A nanobody against an AraC/XylS-type domain, edit by edit

The target is a helix-turn-helix domain of the AraC/XylS type from Paenibacillus xylanivorans, a fold typically used by bacterial regulators to bind DNA. The site lies in the later part of the chain, across several helices and adjoining loops, and mixes charged side chains with oily ones.

Target sequence: MQYYIRDHYPEPNLSLELVSNSAGLSSSYLGKLFKGSTGQSFSEYLNHTRLEMARELLLTTKDTAAKISETVGMYNITYFSTLFKKKYGASPSAYREQASIRGVEDDLFNGNQKSEGIGDNAD

Starting nanobody: QVQLVESGGGLVQAGGSLRLSCAASGFTYDPYAMAWYRQAPGKEREWVAAIRWFLGTTKYADSVKGRFTISRDNAKNTVYLQMNSLKPEDTAVYYCYVSTIEGYWGQGTQVTVSA

Predicted starting complex, target first:
């Protein structure tokens, strides 16, 4: 389930009902299973995933906040910016500017290295 | 106020192991990444290892690849550095760094590797 969201979070109509129907399972059953394994509702996890991936794109690309919002499946840019600021403390553009000054993101993700640990740790 | 509490440093013989911990508290906003840096006497502070908080993606300096492992416990807001096969050139003050909207440094913990 978490890996399904990780692969499909950009789809604007993604919902627990959509996933349940495609898997041939009840949404009540999958919702309970999902919350039991992750500690979050499906919609909470989806929103968290979209915002985290937006933060990633802000730090690793030059795309506008509007483009990034659409890329992660959040087509209302004003709503996206509001949620982003609430979660991370600054507007998307301000966050990008402030983070680039610190250097850690440069050390982490500057250059041609493959990520280690993609999909192998869920604590 | 943001606090970073480092522990696990000490004196160890070459070939030995140490595990550093950095417990982070007082953040208003979710961390993006946590990292370990080190500074040997007379040298500039250098990056050692980093981990993305949400994705769990890790990266290491070439000098420590295969010997050091960074990990995290999101429930405790804690990052770890497992240091194996330690060498005298690993001797340094090790600093925890946490990135949110701002960057925060720990006070450092001394690691000394004797021959």
């Amino acid at each position: 389930m978490q890996y399904y969201i990780r692969d499909h979070y950009p789809e604007p109509n993604l919902s627990l009902e959509l996933v349940s129907n495609s898997a041939g399972l009840s949404s009540s059953y999958l919702g309970k299973l999902f919350k039991g394994s992750t500690g979050q509702s499906f919609s909470e996890y989806l929103n968290h995933t979209r915002l985290e991936m937006a933060r990633e794109l802000l730090l690793t690309t030059k795309d506008t906040a509007a483009k990034i919002s659409e890329t992660v499946g959040m087509y209302n840019i004003t709503y996206f910016s509001t949620l982003f600021k609430k979660k991370y403390g600054a507007s998307p553009s301000a966050y990008r500017e402030q983070a680039s000054i610190r250097g850690v993101e440069d050390d982490l993700f500057n250059g041609n290295q493959k990520s280690e640990g993609i999909g192998d740790n869920a604590d | 106020q943001v606090q970073l509490v480092e522990s696990g440093g000490g004196l160890v013989q070459a070939g030995g192991s140490l595990r550093l911990s950095c417990a982070a508290s007082g953040f208003t906003y979710d961390p993006y990444a946590m990292a370990w840096y080190r500074q040997a006497p007379g040298k500039e502070r250098e990056w050692v290892a980093a981990i993305r908080w949400f994705l769990g993606t890790t990266k290491y300096a070439d000098s420590v690849k295969g010997r050091f492992t960074i990990s995290r416990d999101n429930a405790k807001n804690t990052v770890y550095l497992q240091m194996n096969s330690l060498k005298p050139e690993d001797t340094a003050v090790y600093y925890c760094y946490v990135s949110t909207i701002e960057g925060y440094w720990g006070q450092g913990t001394q690691v000394t590797v004797s021959a």

All structures and binding effects here are computational predictions, not lab measurements. Residues are numbered sequentially along each chain, without an antibody numbering scheme.

In the starting model, the binder's CDR1 loop meets target R55, E56 and K87 to G89. CDR2 reaches target H48 to E56 and L108 to N110, while CDR3 lies against target Y95 to E105. Every edit is to the binder, and each variant is compared with the baseline, the best design up to that point.

Q: Verdict on R52K/K59R?

A: Predicted to be beneficial, and both edits enter the baseline. In CDR2, binder K52 keeps the arginine's salt bridge to target E56 and its contact with F109, and also rests against E56. Binder R59 trades a hydrogen bond to the target's N110 backbone for one to the L108 backbone, and lies along L108 and F109. Binder A50 reaches target F109 too. The fit seems snugger, though this variant alone cannot say which edit matters.

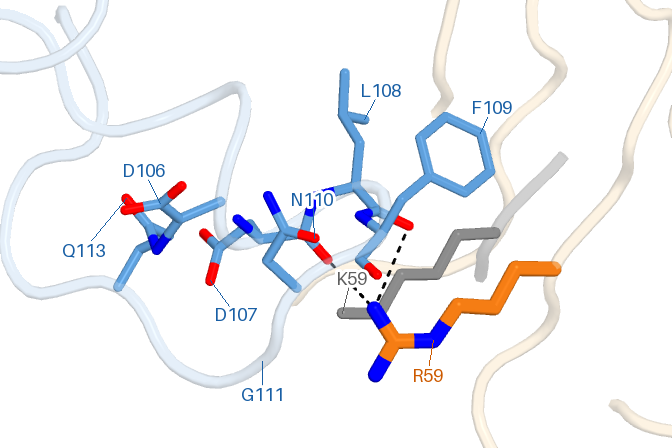
K59R beside target L108, F109 and N110, with the old side chain in gray, the new one in orange and target residues in blue. Here and below, any dashes link polar atoms that lie close in one sampled model; some don't hold up in repeat predictions, and the text doesn't count them.

Q: Would Y29R/R59Y strengthen the binder's predicted grip?

A: No, it weakens it greatly, and the baseline stays. Binder Y29, in CDR1, had rested against target K87, Y88 and G89, while binder R59 bonded to the L108 backbone. The variant has no reliable placement, so its contacts cannot be read. An arginine near target K87 might be repelled, but either edit could be responsible.

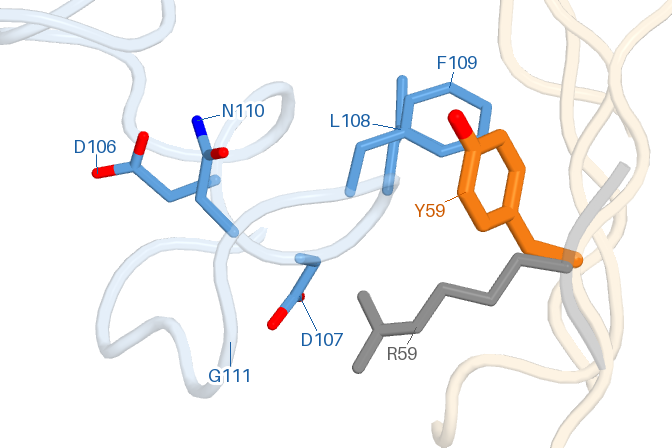
R59Y near target L108 and F109, with the variant laid onto the earlier design's pose.

Q: Does R59K make the binder bind better?

A: No, predicted binding stays about the same, so R59 remains. The lysine keeps the backbone hydrogen bond and contact with target L108, losing only the contact with F109. Since this undoes half of the first variant at no clear cost, R52K probably supplied that gain.

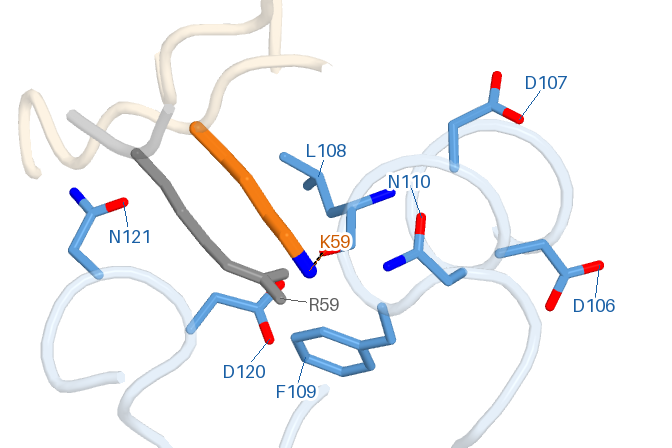
R59K near target D107, L108 and F109.

Q: Should P31N/Y32W go into the next round?

A: No; it is predicted to undermine binding badly. In CDR1, the backbone of binder P31 had hydrogen-bonded to target R55. Binder Y32 lay among target R55, E56, L59 and E105, with a hydrogen bond to E56. The model now finds no dependable pose. Losing proline's rigidity or adding tryptophan's bulk could each disturb the loop.

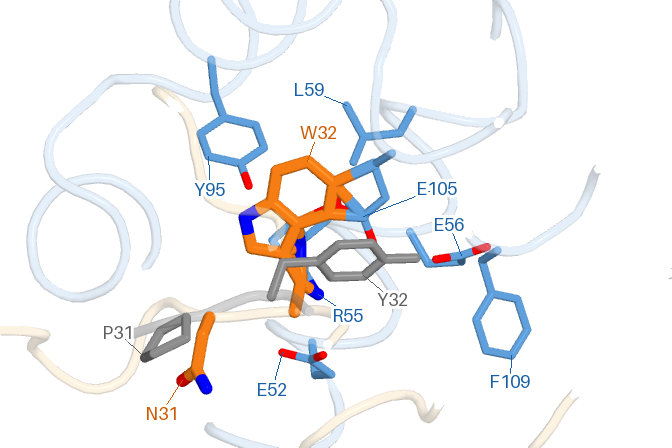
P31N/Y32W with target R55, E56, L59 and E105.

Q: Would the Y32F/E102R variant bind less well than the baseline?

A: Yes, much less well by prediction, so it is dropped. Binder F32 still touches target R55, L59 and E105 and adds L108 and F109, but without a hydroxyl it loses the hydrogen bond to E56. Binder position 102, in CDR3, only grazes the target's own R102 before and after, though the edit brings like charges near each other. Either change may contribute.

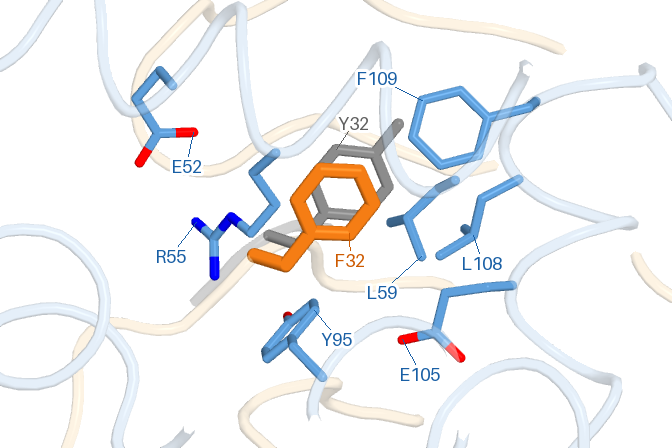
Y32F among target R55, L59, E105, L108 and F109.

Q: Verdict on K52R/E102R?

A: Detrimental in the prediction, and not kept. Binder R52 retains the salt bridge to target E56 and the contact with F109, but loses lysine's close fit against E56. Binder position 102 again hardly meets the target. The result agrees with a preference for lysine at 52, although E102R may share the blame.

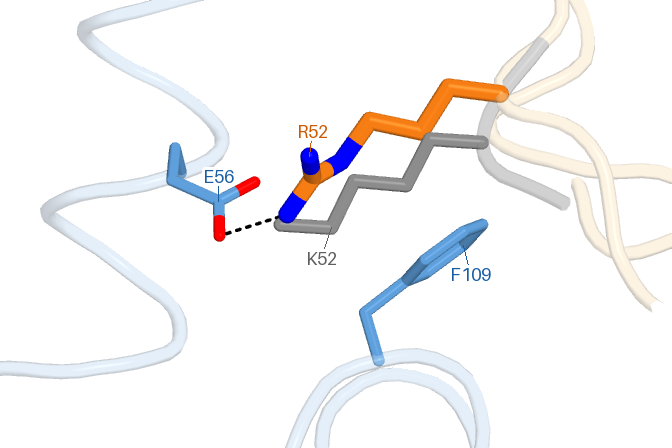
K52R beside target E56 and F109.

Q: Would S99D strengthen how the binder grips the target?

A: Yes, it strengthens predicted binding and joins the baseline. In CDR3, binder S99 had hydrogen-bonded to target E105. The aspartate instead forms a salt bridge with target R102 and touches V104. Target E105 finds new partners, a hydrogen bond from binder Y32 and a salt bridge from binder K52. This better pairing of charges seems to outweigh binder I101 losing touch with target A90, Y95 and Q98.

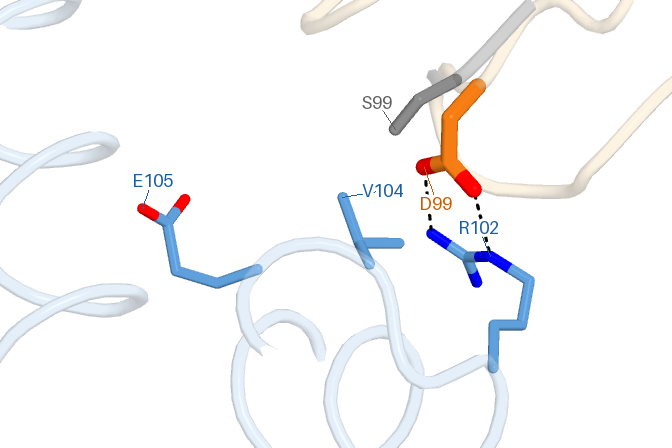
S99D with target R102, V104 and E105.

Q: Does Y32M/D99Y improve binding?

A: No, it is modelled to bind far worse and is set aside. Binder M32 stays against target R55 and L59 but cannot replace tyrosine's hydrogen bonds to E56 and E105. Binder Y99 touches target L108 and gives up the salt bridge to R102. Binder Y37 and A50 also lose target L108. Greasy contact seems a poor substitute for the polar pairings, though the edits are not separated here.

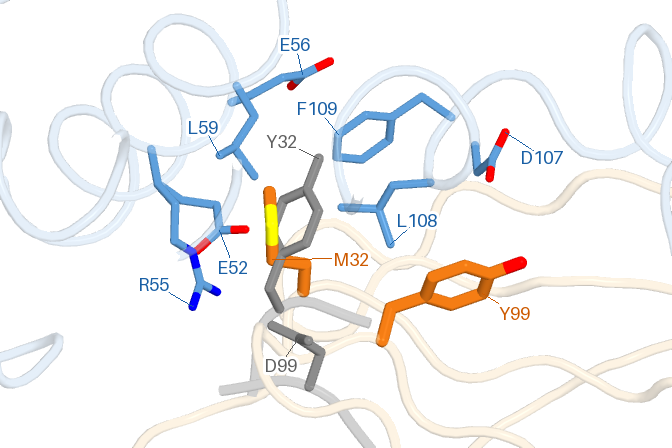
Y32M/D99Y near target R55, E56, L59 and L108.

Q: Should T100S/G103A be carried forward?

A: Optional; predicted binding seems unaffected, and the baseline is unchanged. Binder position 100, in CDR3, bonds to target Y95 and R102 through its backbone, which serine does just as threonine did. Binder position 103 only brushes target R102 as either glycine or alanine. Binder R59 gains backbone hydrogen bonds to target D107 and L108 while binder F54 loses target H48, with no clear net effect.

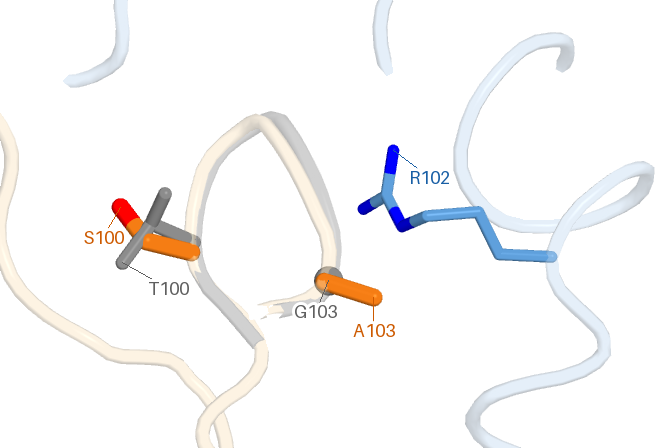
T100S/G103A next to target R102.

Q: Would the E102F variant bind less well than the baseline?

A: No, about as well in the model, so binder E102 stays. Neither glutamate nor phenylalanine makes more than glancing contact with target R102. Binder I101 regains target A90 and Q98 without evident benefit. The negative charge at binder position 102 appears dispensable.

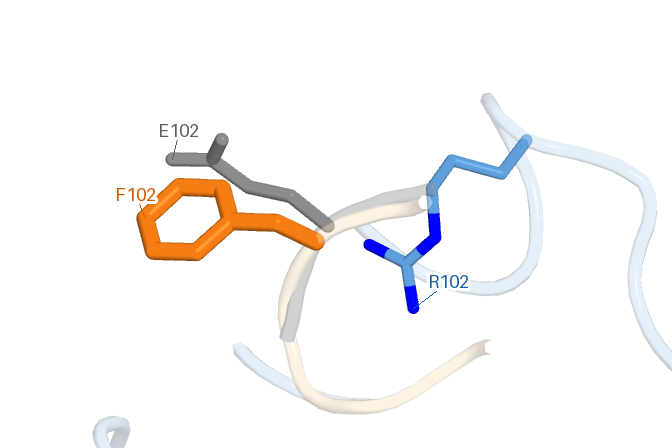
E102F next to target R102.

Q: Verdict on R59E/I101V?

A: Predicted to be neutral, and not adopted. Binder E59 still touches target F109 but loses the arginine's hydrogen bond to its backbone. Binder V101 keeps its backbone bond to target R102 and touches Y95 and Q98 in place of G89. In CDR1, binder D30 and P31 lose their bonds to target R55, while D30 gains a backbone bond to K87. Even a charge reversal at binder position 59 is tolerated in this pairing.

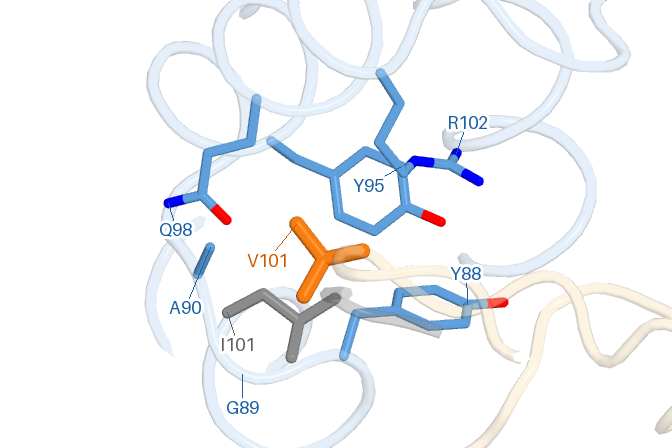
I101V among target G89, Y95, Q98 and R102.

Q: Would D99N tighten the binder's grip?

A: No, the predicted grip weakens, and D99 stays. Asparagine has nearly the shape of aspartate but no charge, so the salt bridge to target R102 becomes an ordinary hydrogen bond. The contact with target V104 goes, as does binder T100's backbone bond to target R102. This lone edit is good evidence that the negative charge itself matters.

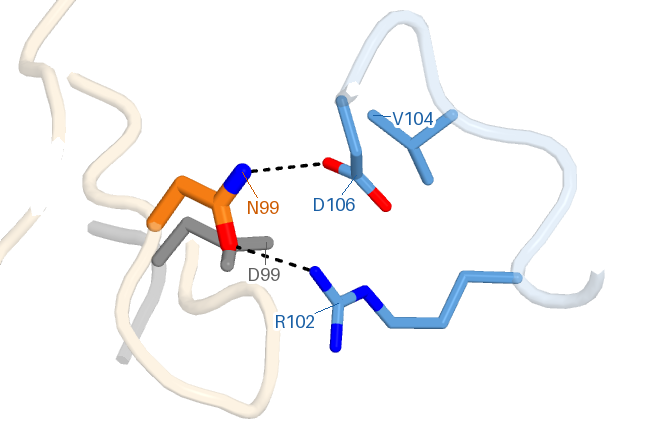
D99N with target R102 and V104.

Q: Does A50V/L55N help the binder bind?

A: No, computed binding is far worse, and the variant is discarded. In CDR2, binder A50 had sat against target L108 and F109, and the larger valine keeps only L108. Binder L55 had touched target E56, whereas asparagine finds no lasting partner. The pose shifts, and binder Y32 loses target V104 and its bond to E105. Crowding at position 50 is a plausible cause, but so is the lost leucine contact.

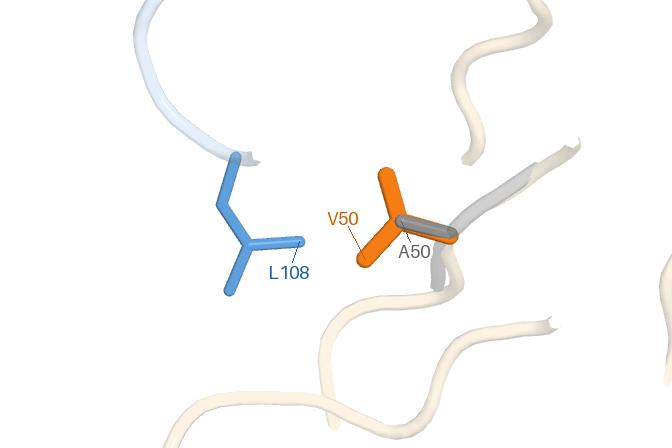
A50V beside target L108, with the old binder laid onto the new pose.

Q: Should W53L/G103T go into the next round?

A: Yes; it is predicted to boost binding, and both edits join the baseline. Their own contacts do not explain why. Binder position 53, in CDR2, has no consistent target contact before or after, and position 103 still only skims target R102. Elsewhere, binder D30 gains a backbone bond to target K87, binder F54 moves from target H48 to M53, and binder I101 regains target Y95. The edits may act indirectly, through loop shape.

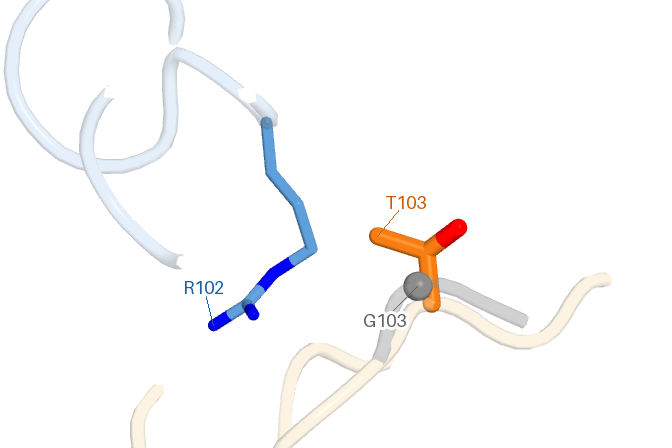
G103T next to target R102.

Q: Would the D30W/T100E variant bind less well than the baseline?

A: Yes, far less well by prediction, and it goes no further. Binder D30 had formed a salt bridge with target K87, touched Y88 and made backbone bonds to R55 and K87, despite sitting near the like-charged E52. Binder T100 had bonded to target R102 through its backbone. No trustworthy pose remains. Replacing a well-connected aspartate with a bulky ring is a likely cost, but T100E cannot be cleared.

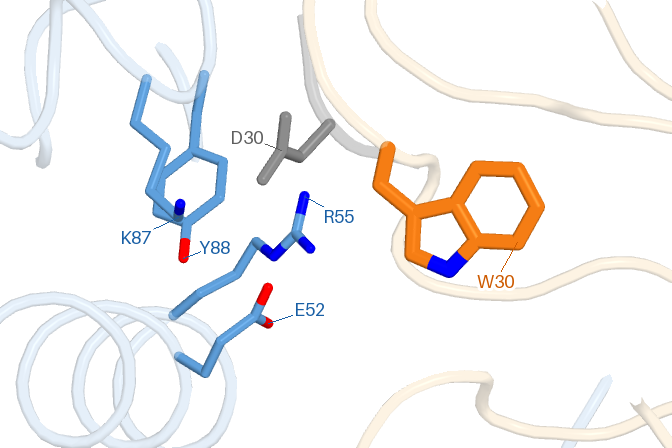
D30W near target E52, R55, K87 and Y88, with the variant laid onto the earlier design's pose.

Q: Verdict on P31A?

A: Strongly detrimental in the prediction, so P31 stays. The model can no longer place the binder with any certainty. Binder P31's link to target R55 was a backbone hydrogen bond that alanine could also make, so the proline probably serves to hold CDR1 in shape. Its loss could also account for the earlier P31N/Y32W result.

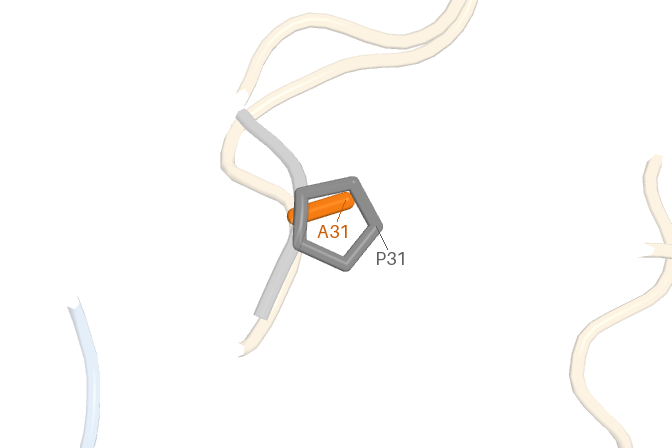
P31A, with no target residue close enough to be drawn.

Q: Would Y32R/K52Y strengthen the binder's hold?

A: No, the modelled hold is much weaker, and the baseline stands. Binder R32 forms a salt bridge with target E56 but loses tyrosine's links to V104 and E105. Binder Y52 hydrogen-bonds to the target's F109 backbone but gives up lysine's salt bridges to E56 and E105. The pose shifts. Swapping the ring and the positive charge leaves target E105 without either partner, which may explain the drop.

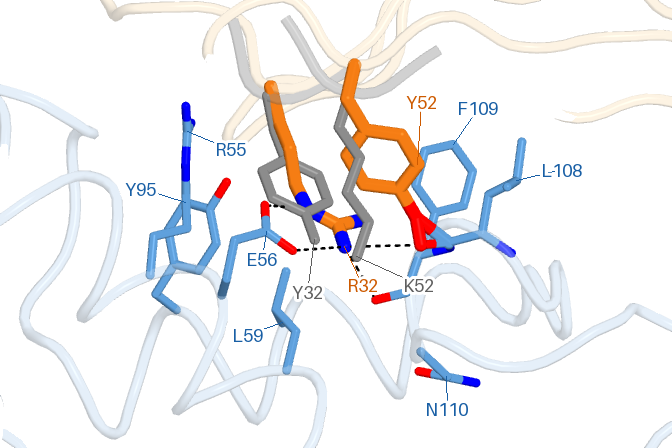
Y32R/K52Y with target R55, E56, L59 and F109.

Q: Does Y32W/R59N make the binder bind better?

A: No, it is predicted to bind worse and is not kept. Binder W32 touches target R55, L59, V104, E105 and F109 and still hydrogen-bonds to E56, but no longer to E105. Binder N59 keeps the bond to the target's L108 backbone and loses the one to D107. Binder Y37 and Y97 lose target L108. Given the earlier tolerance at position 59, the tryptophan is the likelier cause, though it is not isolated.

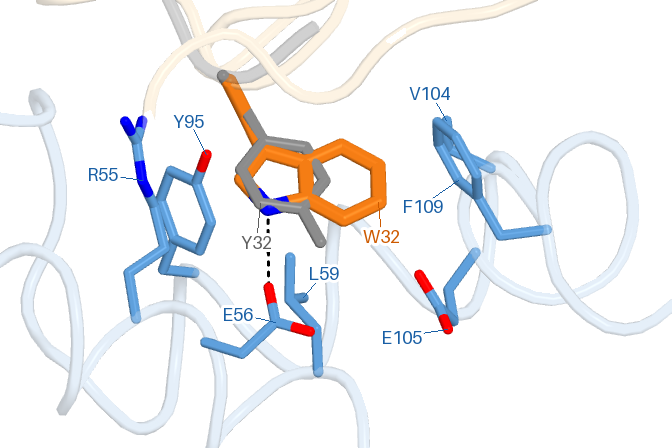
Y32W among target R55, E56, V104, E105 and F109.

Q: Should E102Y/T103D be carried forward?

A: Optional; it seems to leave predicted binding where it was, so the baseline stays. Binder Y102 hardly reaches target R102, like the glutamate before it. Binder D103 goes from threonine's faint contact to a salt bridge with that arginine. It may add little because binder D99 already pairs with the same charge in the baseline.

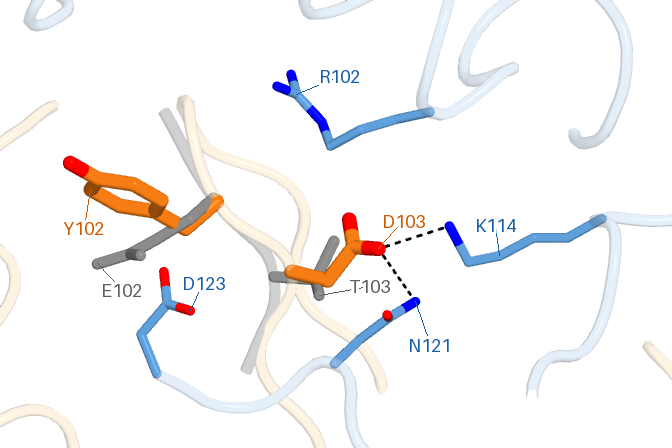
E102Y/T103D near target R102 and K114.

The best design overall carries R52K/W53L/K59R/S99D/G103T. It is predicted to bind far better than the starting nanobody, with a confidently modelled interface.

Final nanobody: QVQLVESGGGLVQAGGSLRLSCAASGFTYDPYAMAWYRQAPGKEREWVAAIKLFLGTTRYADSVKGRFTISRDNAKNTVYLQMNSLKPEDTAVYYCYVDTIETYWGQGTQVTVSA

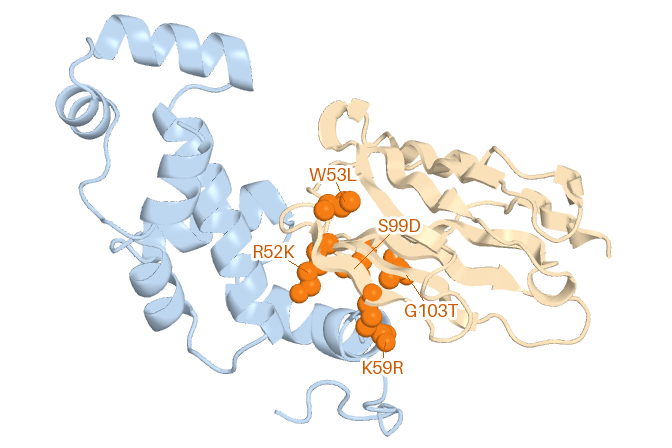
The final complex, with the target in pale blue, the binder in pale orange and side chains that differ from the start as orange spheres.

So what does this target want? The predictions favor matched charges and hydrogen bonds: aspartate at binder position 99 for target R102, and lysine at binder 52 with tyrosine at binder 32 for target E56 and E105. In CDR1 they favor proline at 31, flanked by Y29 and D30 against target K87 and Y88. Target L108 and F109 rest on a binder surface of small A33, A35 and A50, with aromatic Y37 and Y97 also meeting L108. Evidence is most direct for binder D99 and P31, since the other preferences rest largely on paired edits or contacts alone.

The models leave more freedom at binder positions 59 and 102, and accept conservative changes at 100 and 101. Binder L53 and T103 are favored as a pair, for unclear reasons. The predictions argue against replacing binder P31 or removing the charge at 99, and more tentatively against replacing Y32, putting bulk at 30 or 50, or placing arginine at binder 102.